Researcher: The target is a bacterial CoA-binding domain-containing protein: MLDLKEGRGPVPLLSDTEARELLRRARRIAVVGASPRPDRPSHGVMAYLMASGYECVPVNPNAREVLGVRCYGTLAEAAAATGPFDVVDVFRRSELTPLIARAAVAAGARCLWLQLGVVGWEAARIAHEGGLAVVMDRCTRIEHARIGSA

The starting minibinder is: DKEREAFRKQYEKLEREMERSFEENKRMFERNKDRMSRRERRQFRREMKRYEKRRKRLAKQMAETEEKYERLARNGESVEDLFEDFFDEALN

Modelled complex:
Amino acid sequence: MLDLKEGRGPVPLLSDTEARELLRRARRIAVVGASPRPDRPSHGVMAYLMASGYECVPVNPNAREVLGVRCYGTLAEAAAATGPFDVVDVFRRSELTPLIARAAVAAGARCLWLQLGVVGWEAARIAHEGGLAVVMDRCTRIEHARIGSA
Amino acid sequence: DKEREAFRKQYEKLEREMERSFEENKRMFERNKDRMSRRERRQFRREMKRYEKRRKRLAKQMAETEEKYERLARNGESVEDLFEDFFDEALN
């Protein structure tokens, strides 16, 4: 897990506090790499976020539906159908993340959120230069669960 | 055979995009490594290693998928789920 206090990486990332505040204010979340398979991490995280009150929109070209929600093949299609996303929550291999970052910028999302174990500095650069906040190597479920800890 | 050719084109597009994205990350790392923490540099090196392992595994899975396609098609059996299963595994 990245230690933001020690890192001076080439792209500014949100701190844990900033990421939690962003989640607290968010309403619509695109789940890129959402899966109908219960054994995939994205399935359980999407279920958690839906139960927490978020409008989750699954994006996966190889699924028609995830957790009872219509799944879109691309982020552009999802945004056109539902409106802009506060968070693009990415469950994809790190080598695919620059492609996803370009799509998130084009869709006018507010934040690119690369999930736990997903590290993509070029994706972060693309998103940041496109005006998005960036979270990297963090789980939305874990950070959401910590919002209520005062 | 139309489905086989579409599958091969989709795989080749995916592979090219993965390679391009990884090379972009590598160039960014080389340009900026002096501004990165020791932990961040170590994590990038691990990602390079993981990428090479995943490329090899994906190429093997592609060869196996094409082999299965040929067997199923020769026997007049359904091939629809074969390509979907491949891309589900490749993207996750």

Modeller: Every structure and outcome here is a computed prediction, with no laboratory measurement behind it.

Researcher: Is the binder change L91D better, worse or a tie?

Modeller: Predicted worse. Binder Leu91, on helix 3, rests against target Arg92, and with aspartate no reliable binding arrangement emerges. An acid might seem to suit arginine, but nonpolar contact with its long side chain probably matters more.

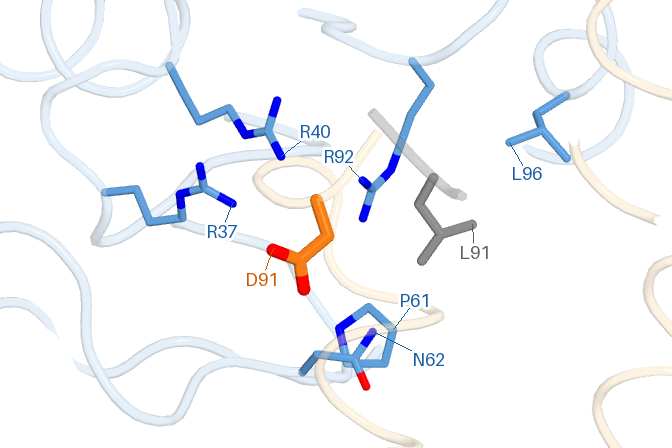
L91D overlaid on the earlier pose near target Arg40, Arg92 and Leu96, with the old side chain gray, the new orange and target residues blue. These views use one predicted model apiece and draw its polar contacts as dashes; the text follows the consensus of the predictions, so the two can differ.

Researcher: Would M18R/S21Y/L91F give me a better binder?

Modeller: No, a worse one is predicted. On helix 1, binder Met18 touches target Glu95 and Leu96, while binder Ser21 hydrogen-bonds to the Glu95 backbone. With both replaced, along with Leu91, the binder's placement becomes uncertain. Crowding is plausible, but no single change can be blamed.

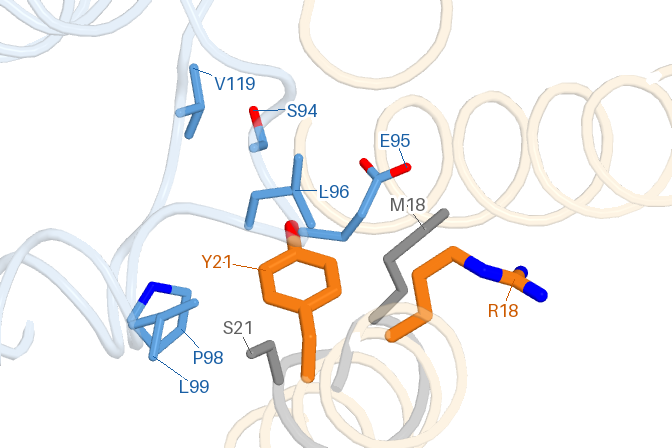
S21Y and M18R beside target Glu95, Leu96, Pro98 and Leu99.

Researcher: Where does D88P fall: stronger, weaker or unchanged?

Modeller: Weaker, by prediction. Binder Asp88 forms salt bridges with target Arg37 and Arg40, and the proline variant has no dependable pose. Proline removes the charge and may also distort helix 3.

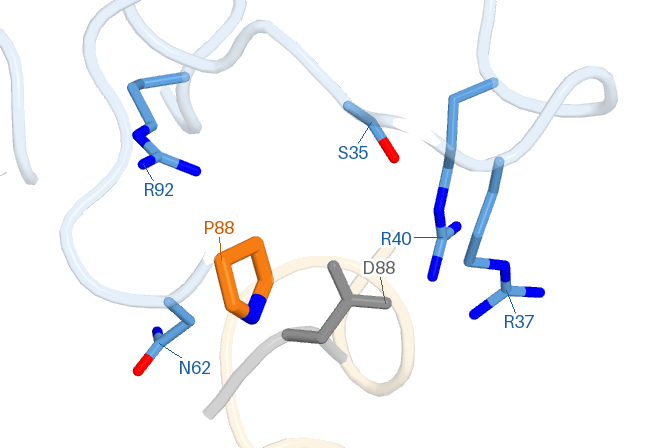
D88P overlaid on the earlier pose near target Arg37 and Arg40.

Researcher: Could N92Q weaken the interaction?

Modeller: Unlikely; predicted binding stays similar. The binder's terminal Asn92 only grazes the target, whereas glutamine lies against target Arg40 and makes a backbone hydrogen bond with Arg93. Elsewhere, binder Met18 loses contact with target Leu96. The baseline stays.

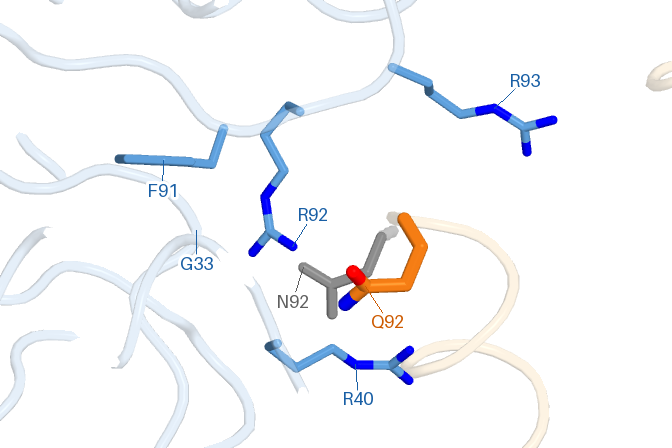
N92Q near target Arg40, Arg92 and Arg93.

Researcher: Which binds more tightly, Y51N or the baseline?

Modeller: The baseline is expected to. Binder Tyr51, on helix 2, leans on target Glu95, and asparagine leaves the complex poorly defined. It may be too short to keep that contact.

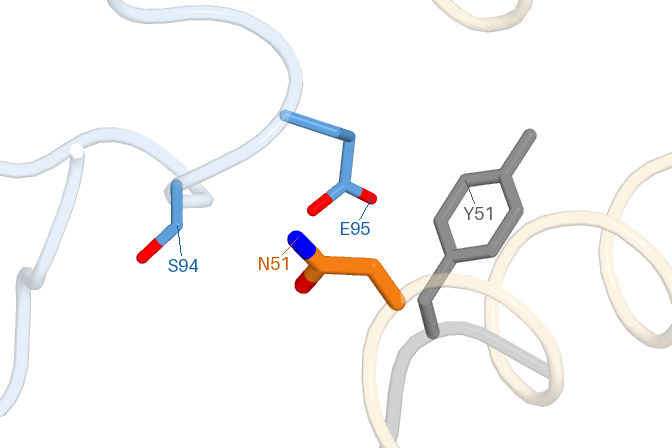
Y51N beside target Ser94 and Glu95.

Researcher: True or false: E40W binds less tightly than the baseline.

Modeller: False; modelled binding is roughly equal. Binder Glu40, on helix 2, touches target Trp121. Tryptophan keeps that contact and adds target Leu2, Arg8 and Gly9, but the broader contact brings no clear benefit and is not kept.

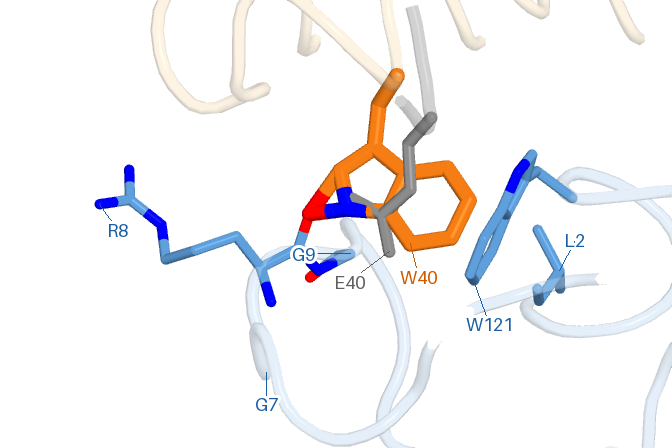
E40W among target Leu2, Arg8, Gly9 and Trp121.

Researcher: How would you tag M28V: better, worse or tie?

Modeller: Worse, as computed. Binder Met28 reaches from helix 1 to target Pro10, Trp121, Glu122 and Arg125. With valine, the binder cannot be placed reliably. Short and branched, valine probably underfills this patch, and it suits helices less well.

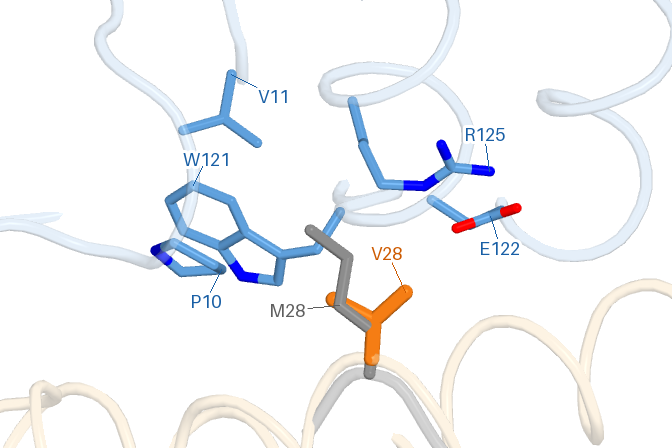
M28V facing target Pro10, Trp121, Glu122 and Arg125.

Researcher: Would ordering M28Y get me a better binder?

Modeller: No, an equivalent one is predicted, so methionine stays. Tyrosine retains target Pro10, Trp121 and Arg125 but loses Glu122, while binder Arg35 picks up Pro10. The patch apparently has room for a ring.

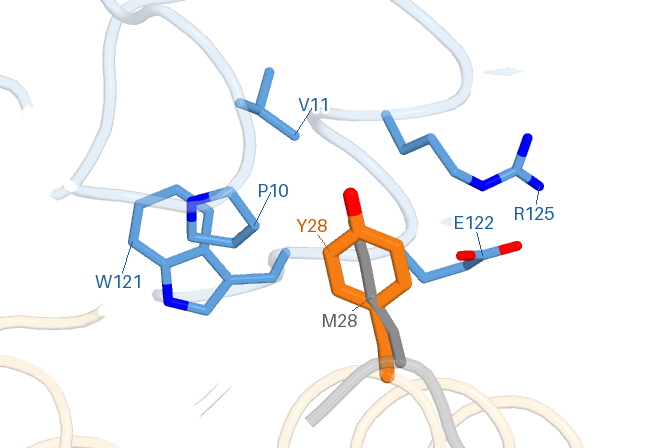
M28Y facing target Pro10, Trp121 and Arg125.

Researcher: Sort R54E for me: stronger, weaker or no change?

Modeller: Predicted weaker. Binder Arg54, on helix 2, sits near the like-charged target Arg93 but pairs with target Glu95. Reversing the charge yields no convincing pose, suggesting that the Glu95 salt bridge outweighs any repulsion from Arg93.

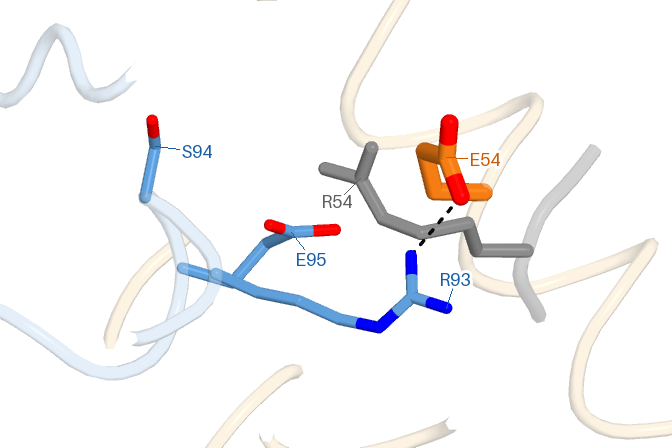
R54E beside target Arg93, Ser94 and Glu95.

Researcher: Could N25S/Y51W/E89P weaken the interaction?

Modeller: Yes, it is expected to. In the baseline, binder Asn25 hydrogen-bonds to the backbone of target Glu122, Tyr51 meets target Glu95, and Glu89 engages target Arg40 and Arg93. The variant's contacts are uncertain. Proline could disturb helix 3, but the changes cannot be separated.

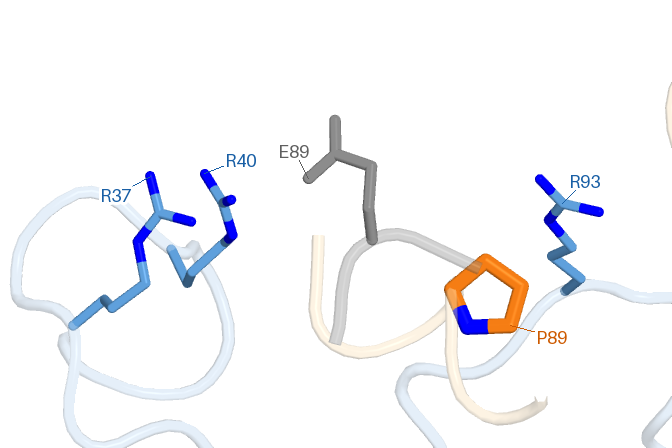
E89P near target Arg37, Arg40 and Arg93.

Researcher: Between M28F and the baseline, which binds more tightly?

Modeller: M28F is predicted to, and it becomes the baseline. Phenylalanine keeps methionine's partners and adds target Val11, while binder Arg35 gains target Pro10. A nonpolar ring seems to fill this patch well; tyrosine's tie suggests that a hydroxyl cancels the advantage.

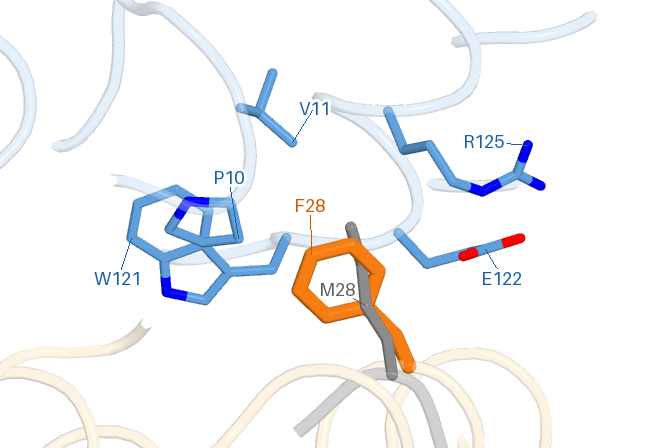
M28F facing target Pro10, Val11, Trp121, Glu122 and Arg125.

Researcher: True or false: E89D binds less tightly than this baseline.

Modeller: False; computed binding is about equal. At this helix 3 position, either acid pairs with target Arg40 and hydrogen-bonds through its backbone to target Arg93. Aspartate adds a salt bridge to target Arg37 without evident gain, so glutamate stays.

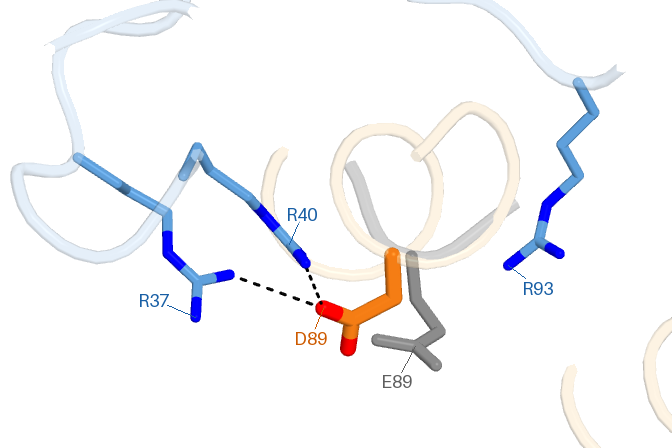
E89D near target Arg37, Arg40 and Arg93.

Researcher: Better, worse or tie for L91G?

Modeller: Far worse in the prediction. Glycine removes the side chain that lies against target Arg92, and no trustworthy pose remains. Lost packing and a more flexible helix end may both contribute.

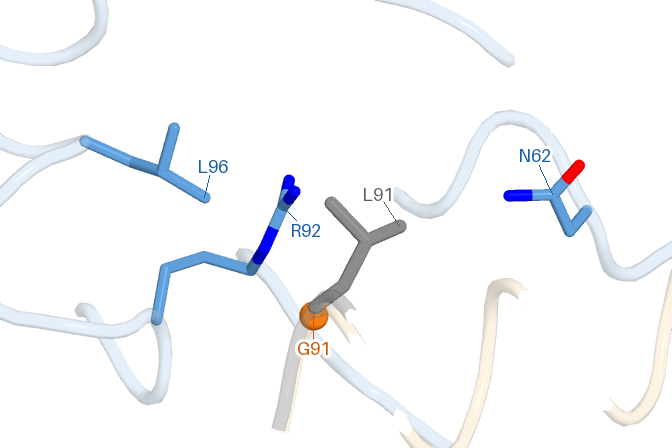
L91G near target Asn62, Arg92 and Leu96.

Researcher: Would Y51Q give me a better binder than I have now?

Modeller: Yes, a far better one is predicted, and it joins M28F in the baseline. Like tyrosine, glutamine touches target Glu95, perhaps having the reach that asparagine lacks. Binder Glu47 now meets target Ser94, but Phe28 loses target Glu122 and Glu89 loses its bridge to target Arg40. These contacts do not explain so large a gain.

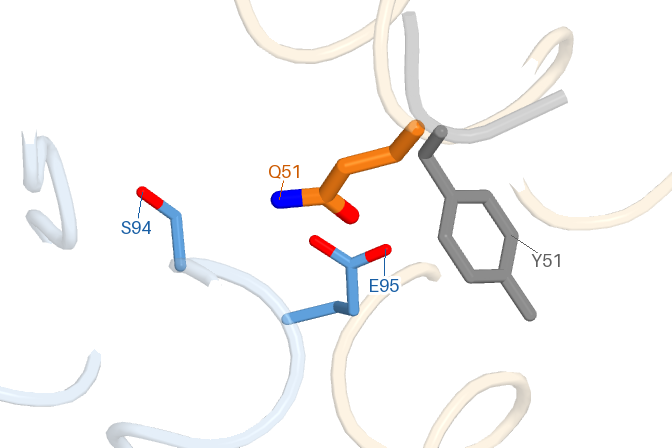
Y51Q beside target Ser94 and Glu95.

Researcher: On this baseline, is E89D stronger, weaker or unchanged?

Modeller: Essentially unchanged, as modelled, and it is not kept. Aspartate preserves the backbone hydrogen bond to target Arg93 but loses the salt bridge glutamate now makes there. Binder Asn92 gains contact with target Arg40, possibly compensating.

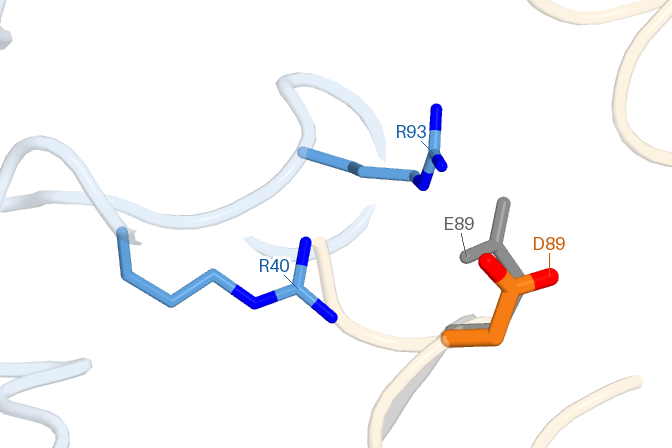
E89D near target Arg40 and Arg93.

Researcher: Could N25Q/Q61K/N92Q weaken the interaction?

Modeller: Unlikely; it is predicted to strengthen it, and all three changes are kept. Binder Gln25 gives up asparagine's hydrogen bond to target Glu122, and position 61, on helix 2, has no steady target contact before or after. Binder Gln92 turns a glancing contact into hydrogen bonds with target Arg40 and the Arg93 backbone. Binder Phe28 and Glu89 also regain target Glu122 and Arg40, respectively. N92Q alone ties on the starting design, so the credit belongs to the combination.

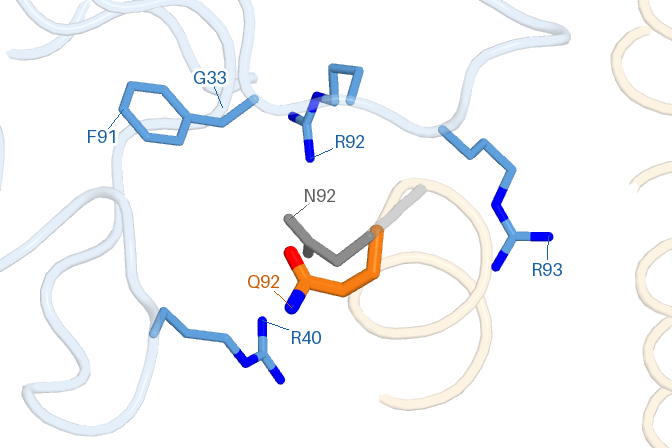
N92Q beside target Arg40, Phe91, Arg92 and Arg93.

Researcher: Which design comes out best overall?

Modeller: The one carrying N25Q/M28F/Y51Q/Q61K/N92Q, with a confidently modelled interface and far better predicted binding than the start: DKEREAFRKQYEKLEREMERSFEEQKRFFERNKDRMSRRERRQFRREMKRQEKRRKRLAKKMAETEEKYERLARNGESVEDLFEDFFDEALQ

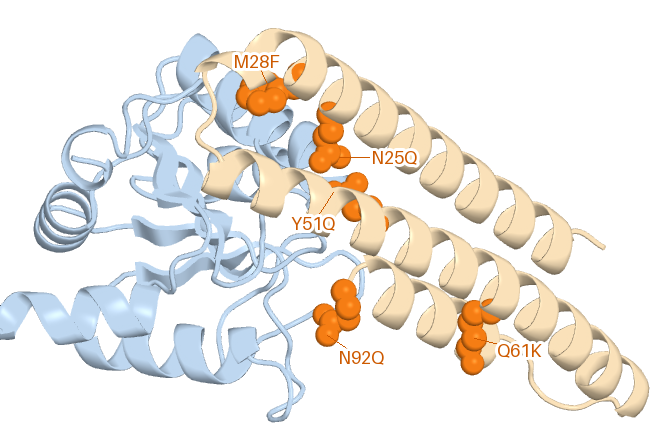
The final complex, with the target pale blue, the binder pale orange and the N25Q/M28F/Y51Q/Q61K/N92Q side chains as orange spheres.

Researcher: What does this target want from a binder?

Modeller: The predictions favor phenylalanine at binder position 28, against target Pro10, Val11 and Trp121. Around target Glu95, they favor glutamine at 51 and a positive arginine at 54, alongside binder Met18 and Ser21, which are never changed alone. The target's arginines suit an acidic Asp88, either acid at 89 and a nonpolar Leu91 on the binder, with Gln92 favored only in combination.

They disfavor valine at 28, asparagine at 51, charge reversal at 54, proline at 88, and aspartate or glycine at 91. Extra contact alone, as with tryptophan at 40, need not improve predicted binding.